Antibody Substitutions Against a Viral Helix-Turn-Helix Protein

The target is a putative DNA-binding, helix-turn-helix domain protein from a viral metagenome: MKRRNDMDVCADILRTVKEKGGAKKTHLVYGANLNFKMVNRYMKRLLIAGLVVHEAGHGSRDRGLYNITEEGETYLKRYMDATDMLGPMVEVSA

The starting antibody Fv, numbered sequentially along each chain, is: VH: QVQLVQSGAEVKKPGSSVKVSCKASGGIFRYLVISWVRQAPGQGLEWMGGINVLLGKANYAQKFQGRVTITADESTSTAYMELSSLRSEDTAVYYCARLDDLILSLAFWGQGTLVTVSS VL: DIQMTQSPSSLSASVGDRVTITCRASQSVDDNLNWYQQKPGKAPKLLIYAADDLQSGVPSRFSGSGSGTDFTLTISSLQPEDFATYYCQQDLQVPNTFGQGTKVEIK

Predicted complex (target, then binder):
Amino acid sequence: MKRRNDMDVCADILRTVKEKGGAKKTHLVYGANLNFKMVNRYMKRLLIAGLVVHEAGHGSRDRGLYNITEEGETYLKRYMDATDMLGPMVEVSA
Amino acid sequence: QVQLVQSGAEVKKPGSSVKVSCKASGGIFRYLVISWVRQAPGQGLEWMGGINVLLGKANYAQKFQGRVTITADESTSTAYMELSSLRSEDTAVYYCARLDDLILSLAFWGQGTLVTVSS
Amino acid sequence: DIQMTQSPSSLSASVGDRVTITCRASQSVDDNLNWYQQKPGKAPKLLIYAADDLQSGVPSRFSGSGSGTDFTLTISSLQPEDFATYYCQQDLQVPNTFGQGTKVEIK
């Protein structure tokens, strides 16, 4: 089974967040094929790097959503450009 | 082995500055995120600021904005916190702490540096 | 800034008691909540991260629960070495604010 590296996982998370217009961590479990501990690890790294931002929820026990930042979109573009230089070994979700 | 070793205790007069050092070992220094937390006698923990060493970017709690400067020196694997315009209320133990590489929470702490501000 | 409020400020309990400490955030921090133990003269020690994950080397009598704004640290059977002050901390956003602390005293 082919294993994704950290950059591949980060790109999958960013793509999922972007496609949903904001995502909960549970969306990332399914959307990026990760368990919850992995989502926590990668999401924290993305928050620290400024590639995602958290938006607080409204009124209820809503945990809020994670959204991609301008810096995150730049990362995703650079990731795709670099991956394209290596050829079609990267599995890309539509 | 992860270790954070801080500089020794200091006694300072009001109006002066203090610069506390935090030498990190274990891991790759430029990838560290280091926070500074203080604790006044008998009081709780207060997050002051932190630095992402790779990015060279420091963030500060608003309370300390303008008085605190956090820097890092990759050549010596040492982070610094400088607090200026000292007041008696700044008497505290100052800790540096860093994130664990995997869980990204403050798992490793220095021994603390007592700074006493008195006339 | 996100304020973190702990309850109670202090408590006394006997060895073997179940102890519960609560922490409330002024806005959702999702599950970005840590718990620390601090003994006099020592640096804080990380107990729980991500609201409910136990740090390596921490006894299983410690557990965390909650998400969003309301969180709980539980000690299922208090031991003499658990005399300490406990702090919650959110690390969702800067400043990574701490609660004011809860002092646990053993009767």

All structures and binding effects here are model predictions, not experimental findings.

1. What is the effect of glutamate in place of light-chain Asp30, in CDR-L1? The calculation disfavors it, and the starting design remains the baseline. Aspartate forms salt bridges with the target's Lys25 and Arg63 and a hydrogen bond with its Tyr66. With glutamate, the antibody cannot be placed reliably. The charge is unchanged, so the longer, more flexible side chain may fit this site poorly.

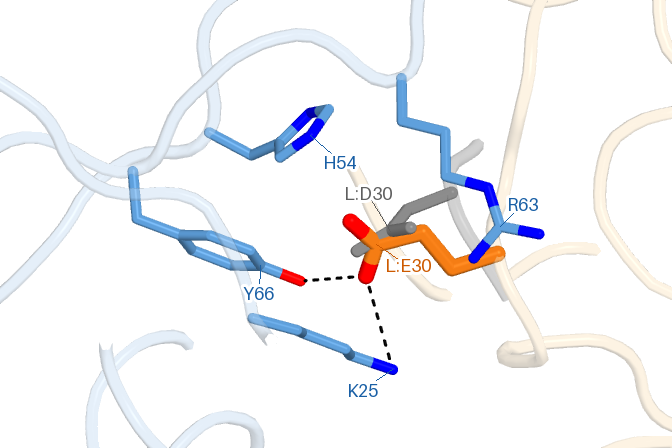
Glutamate in place of light-chain Asp30 near target Lys25, Arg63 and Tyr66, with the old side chain gray, the new one orange and target residues blue. In every panel, a dashed line is a polar contact in that particular model; only those that persist from model to model count as bonds in the text.

2. How does serine in place of heavy-chain Leu32, in CDR-H1, compare? It scores level with the baseline and is not kept. Neither residue makes lasting contact with the target, which probably explains the tolerance. New contacts elsewhere, including a salt bridge from light-chain Asp53 to the target's Lys37, bring no net gain.

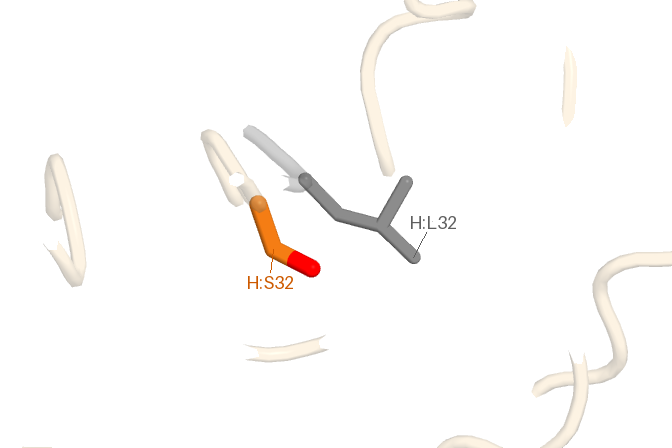
Serine in place of heavy-chain Leu32, with no target residue close enough to draw.

3. What follows from glutamate in place of heavy-chain Leu102, in CDR-H3? The modelled interface is about as good as before, and leucine stays. Both side chains only graze the target's Arg41. An acid near an arginine could form a salt bridge, but none appears.

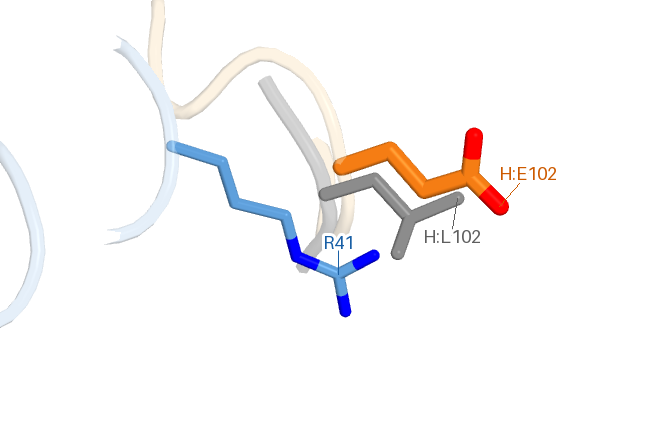
Glutamate in place of heavy-chain Leu102, beside target Arg41.

4. How does the design fare with glutamine in place of light-chain Asp30? It scores far below the baseline and is dropped. As with glutamate, no dependable binding mode emerges. Glutamine has the same extra length and also lacks the charge that pairs with the target's Lys25 and Arg63, which may compound the problem in this version of the loop.

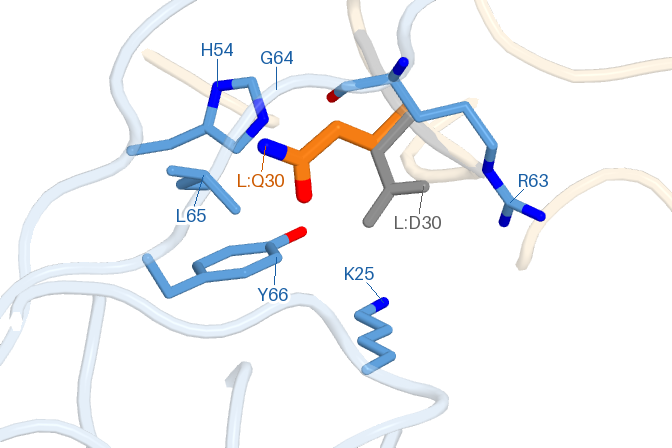
Glutamine in place of light-chain Asp30, laid onto the earlier pose, near target Lys25, Arg63 and Tyr66.

5. What about lysine in place of heavy-chain Leu102? This substitution is computed to be favorable and enters the baseline. Where leucine only brushed the target's Arg41, the lysine residue hydrogen-bonds to it through its own backbone. Since the side chain does not make that bond, the benefit may come from how the loop settles rather than from charge.

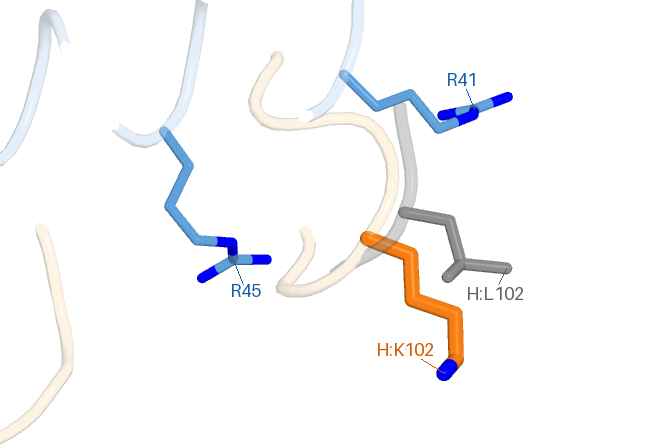
Lysine in place of heavy-chain Leu102, near target Arg41 and Arg45.

6. What happens with tyrosine in place of light-chain Asn32, in CDR-L1? The modelled interface improves, and tyrosine is carried forward. In the baseline, asparagine lies only loosely against the target's Lys25, Lys44 and Tyr66. Tyrosine rests on the target's Lys44 and Leu47 and hydrogen-bonds to the backbone of its Asn40. The ring probably covers nonpolar helix surface while the hydroxyl anchors it.

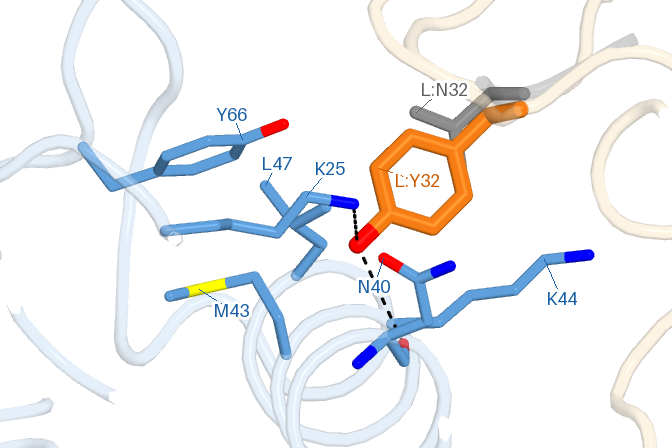
Tyrosine in place of light-chain Asn32, near target Asn40, Lys44 and Leu47.

7. How do three light-chain substitutions fare together: asparagine in place of Ser28, serine in place of Asp30 and tyrosine in place of Asp91? They are strongly disfavored, and the baseline stands. Ser28 had hydrogen-bonded to the backbone of the target's Asp62. Asp30 had paired with the target's Lys25 and Arg63, and Asp91, in CDR-L3, with its Lys44. The variant has no reliable placement. Removing both acids from this basic surface is a plausible cause, though no substitution is isolated.

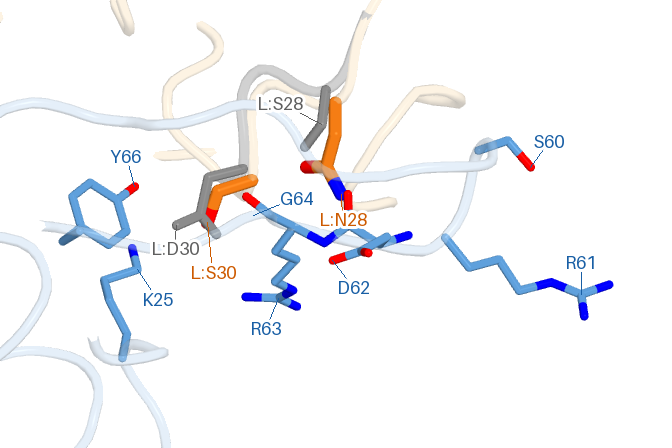
Serine in place of light-chain Asp30 and asparagine in place of Ser28, laid onto the earlier pose, near target Lys25, Asp62 and Arg63.

8. What results from tyrosine in place of Asp31, tryptophan in place of Tyr32 and histidine in place of Leu92, all in the light chain? The modelled interface deteriorates sharply, and none is kept. Position 31 gives up salt bridges to the target's Lys25 and Arg63 and a hydrogen bond to its Asn40. Tryptophan still covers the target's Lys44 and Leu47 but lacks tyrosine's bond to the Asn40 backbone. Histidine loses leucine's contact with the target's His54. Any of these losses could contribute.

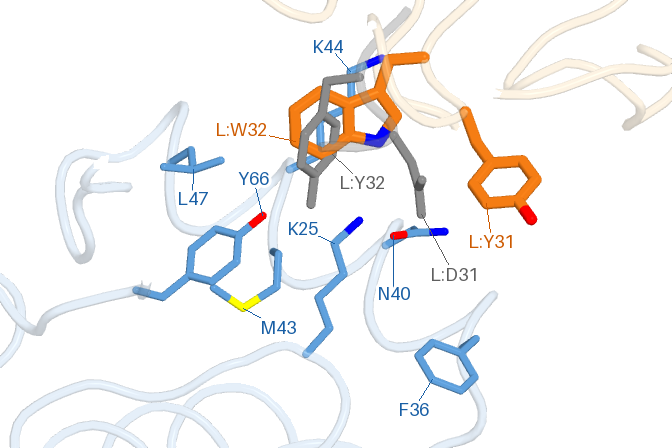
Tryptophan in place of light-chain Tyr32 and tyrosine in place of Asp31, near target Lys25, Asn40, Lys44 and Leu47.

9. What is the effect of alanine in place of heavy-chain Ile103, with asparagine in place of light-chain Asp30 and glycine in place of light-chain Asp31? The calculation shows little difference, so the baseline is unchanged. Position 103 skims the target's Lys44 either way. The aspartates' salt bridges disappear and glycine makes no stable contact, but asparagine hydrogen-bonds to the target's Asn40, His54, Tyr66 and Arg63 backbone. These bonds may offset the lost charges, perhaps helped by new heavy-chain contacts with the target's Ile48.

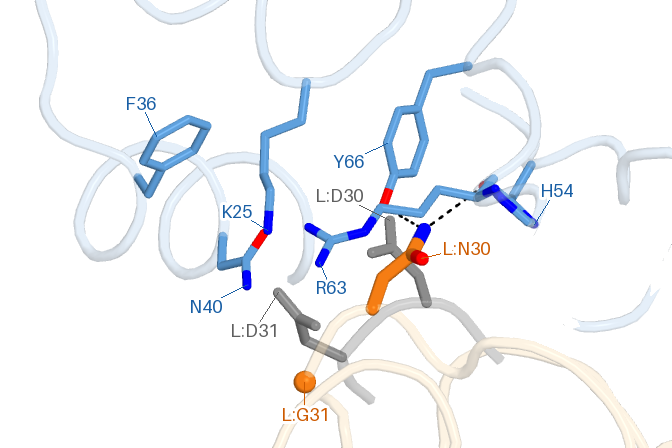
Asparagine in place of light-chain Asp30 and glycine in place of Asp31, near target Lys25, Asn40, His54, Arg63 and Tyr66.

10. How does arginine in place of heavy-chain Asn52, in CDR-H2, compare? It scores about the same and is not adopted. Asparagine hardly reaches the target's Ile48, whereas arginine lies against both Ile48 and Ala49 and hydrogen-bonds to their backbones. The cost of immobilizing a long, charged side chain may cancel the added contacts.

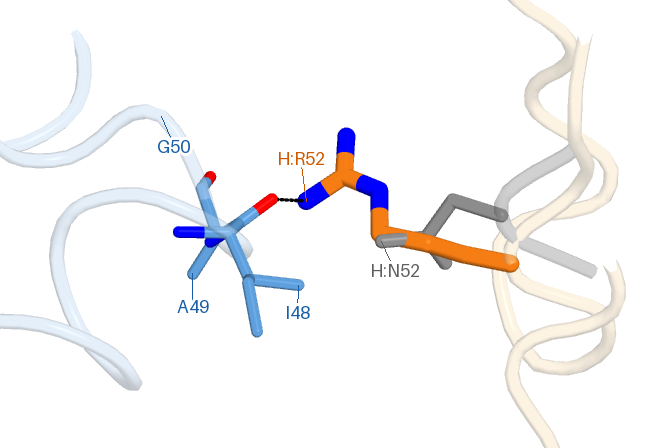
Arginine in place of heavy-chain Asn52, near target Ile48 and Ala49.

11. What happens with valine in place of heavy-chain Leu104, aspartate in place of light-chain Ser28 and arginine in place of light-chain Tyr32? The set is computed to be highly unfavorable and is discarded. No trustworthy pose remains. Leu104, in CDR-H3, had nestled against the target's Lys44, Arg45 and Ile48, and valine may be too short to do so. Arginine replaces a well-seated ring with positive charge near the target's Lys44, while aspartate replaces the serine bonded to the target's Asp62 backbone. Their separate effects are unknown.

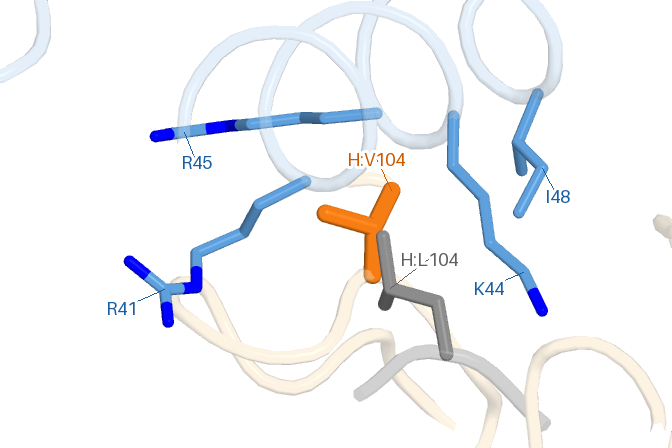
Valine in place of heavy-chain Leu104, near target Lys44, Arg45 and Ile48.

12. What comes of glutamine in place of heavy-chain Leu55, serine in place of light-chain Asp30 and threonine in place of light-chain Leu92? This variant falls far below the baseline and is set aside. Glutamine, in CDR-H2, turns a faint contact with the target's Ala49 into a hydrogen bond to its backbone. However, serine offers only a hydrogen bond to the target's Lys25, without aspartate's salt bridges or bond to Tyr66, and threonine loses contact with the target's His54. The light-chain losses probably outweigh the gain.

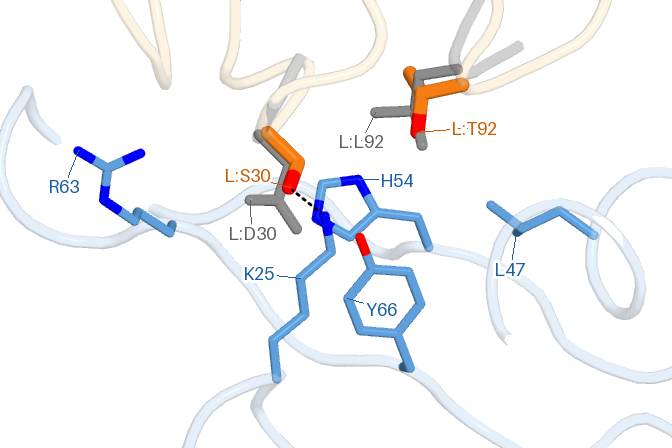
Serine in place of light-chain Asp30 and threonine in place of Leu92, near target Lys25, His54, Arg63 and Tyr66.

13. How does the design respond to tyrosine in place of heavy-chain Lys102? The calculation strongly disfavors it, so lysine stays. In this comparison both residues make only marginal contact with the target's Arg41, leaving the result unexplained by direct contacts. The pose shifts, and light-chain Ser67 loses its hydrogen bond to the target's Arg63. A bulky ring may disturb CDR-H3 in a way that leucine, glutamate and lysine do not.

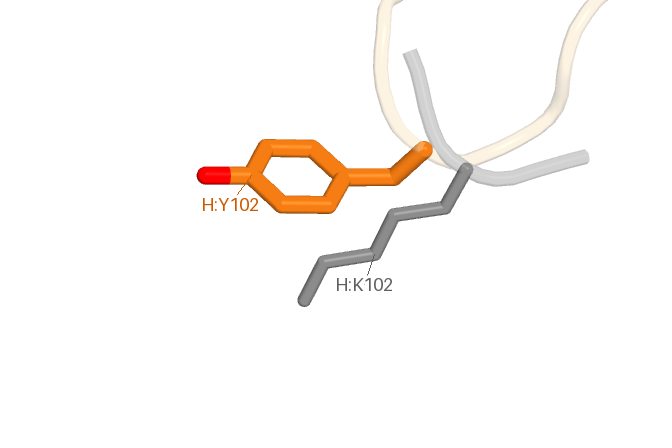
Tyrosine in place of heavy-chain Lys102, with no target residue close enough to draw.

14. What about glycine in place of heavy-chain Ser105, in CDR-H3? The modelled interface deteriorates, and serine is retained. Serine hydrogen-bonds to the target's Lys44, while glycine makes no lasting contact. Light-chain Asp91 moves into closer contact with that lysine, but apparently not enough to make up for the lost bond or a more flexible loop.

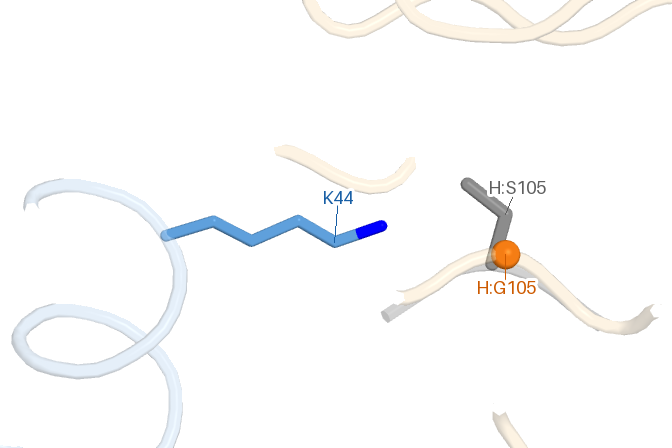
Glycine in place of heavy-chain Ser105, beside target Lys44.

15. What follows from lysine in place of heavy-chain Tyr31, valine in place of heavy-chain Leu99 and tyrosine in place of light-chain Ser28? Together they are favored by the calculation, and all three join the baseline. Position 31 has no stable target contact before or after. Valine sits against the target's Ile48, which leucine only grazed. Tyrosine keeps contact with the target's Arg63 but gives up the bond to the Asp62 backbone.

Elsewhere, heavy-chain Val33 reaches the target's Ile48, Asn52 bonds to its Ala49 backbone and Lys57 pairs with its Glu71. Heavy-chain Ser105 loses its bond to the target's Lys44, and light-chain Asp30 loses its bonds to the target's Arg63 and Tyr66. Closer heavy-chain engagement may explain the gain, but no single substitution can be credited.

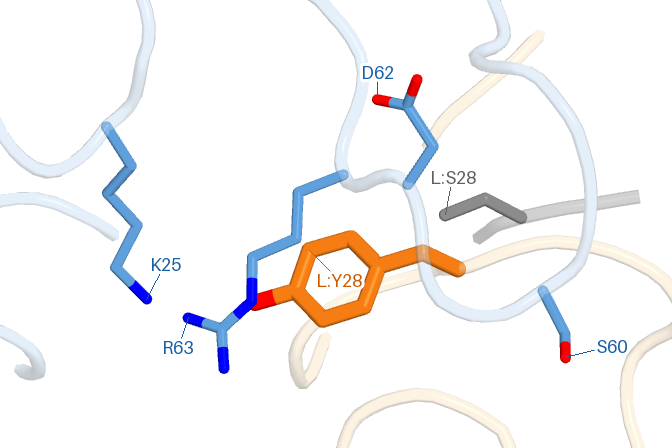
Tyrosine in place of light-chain Ser28, near target Ser60, Asp62 and Arg63.

16. How does asparagine in place of light-chain Tyr32 fare in this baseline? The reversion is computed to be unfavorable, so tyrosine remains. Asparagine hydrogen-bonds to the target's Lys44 but loses the ring's contacts with Asn40 and Leu47. Heavy-chain Ile103 and Leu104 also lose their backbone bonds to the target's Arg41 and Lys44, respectively. Together with step 6, this suggests that tyrosine helps seat both chains on the helix.

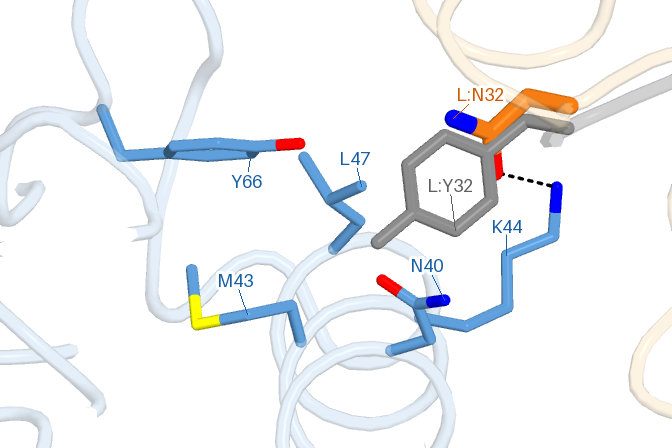
Asparagine in place of light-chain Tyr32, near target Asn40, Lys44 and Leu47.

17. What is the effect of phenylalanine in place of light-chain Asp30? It scores roughly even with the baseline and is not kept. Aspartate now pairs with the target's Lys25 and hydrogen-bonds to its Asn40. Phenylalanine instead lies against the target's His54, Arg63 and Tyr66, and light-chain Gln93 gains contact with His54. Aromatic packing seems able to replace the polar bonds in this setting.

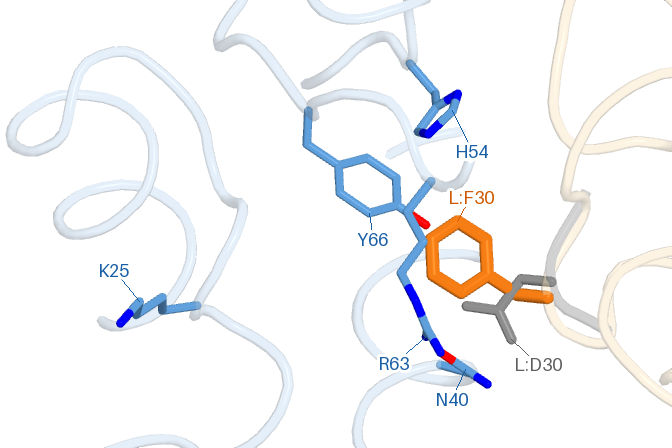
Phenylalanine in place of light-chain Asp30, near target Lys25, His54, Arg63 and Tyr66.

The best design is the baseline from step 15, which scores far above the start and has a confidently predicted interface. It carries heavy-chain Lys31, Val99 and Lys102 with light-chain Tyr28 and Tyr32: VH: QVQLVQSGAEVKKPGSSVKVSCKASGGIFRKLVISWVRQAPGQGLEWMGGINVLLGKANYAQKFQGRVTITADESTSTAYMELSSLRSEDTAVYYCARVDDKILSLAFWGQGTLVTVSS VL: DIQMTQSPSSLSASVGDRVTITCRASQYVDDYLNWYQQKPGKAPKLLIYAADDLQSGVPSRFSGSGSGTDFTLTISSLQPEDFATYYCQQDLQVPNTFGQGTKVEIK

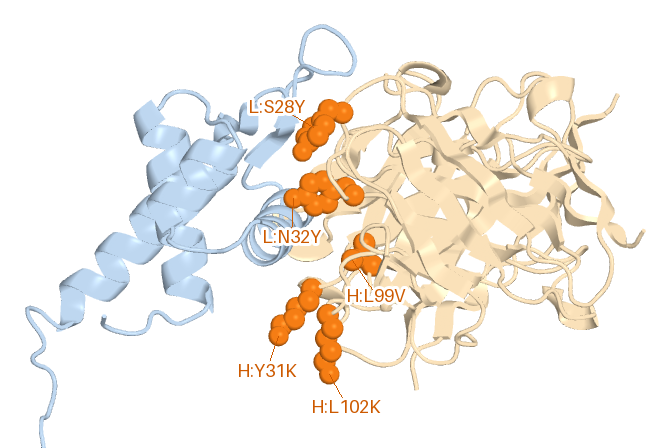
The final complex, with the target pale blue, the binder pale orange and side chains that differ from the start as orange spheres.

The predictions favor a binder that covers the target's helix from Asn40 to Ile48 with nonpolar side chains and backbone hydrogen bonds. Light-chain Tyr32 is the best-supported choice, supplying both a ring and a hydroxyl. Heavy-chain Leu104 lies along the target's Arg41, Lys44 and Arg45, while heavy-chain Val33 and Val99 meet its Ile48. Lysine is preferred at heavy-chain 102, and serine over glycine at 105.

Around this core, the modelled interface uses complementary charges: light-chain Asp30 for the target's Lys25, Asp31, Asp52 and Asp53 for its Lys37, and Asp91 for its Lys44, with heavy-chain Lys57 for its Glu71. Light-chain Leu92 and Tyr28 cover the target's His54 and Arg63, respectively. Light-chain 30 can do without charge in some settings, where asparagine or phenylalanine finds other contacts.

The calculations argue against glutamate or glutamine at light-chain 30, asparagine at light-chain 32 and tyrosine at heavy-chain 102. They also disfavor the tested combinations that remove several established contacts without making enough new ones.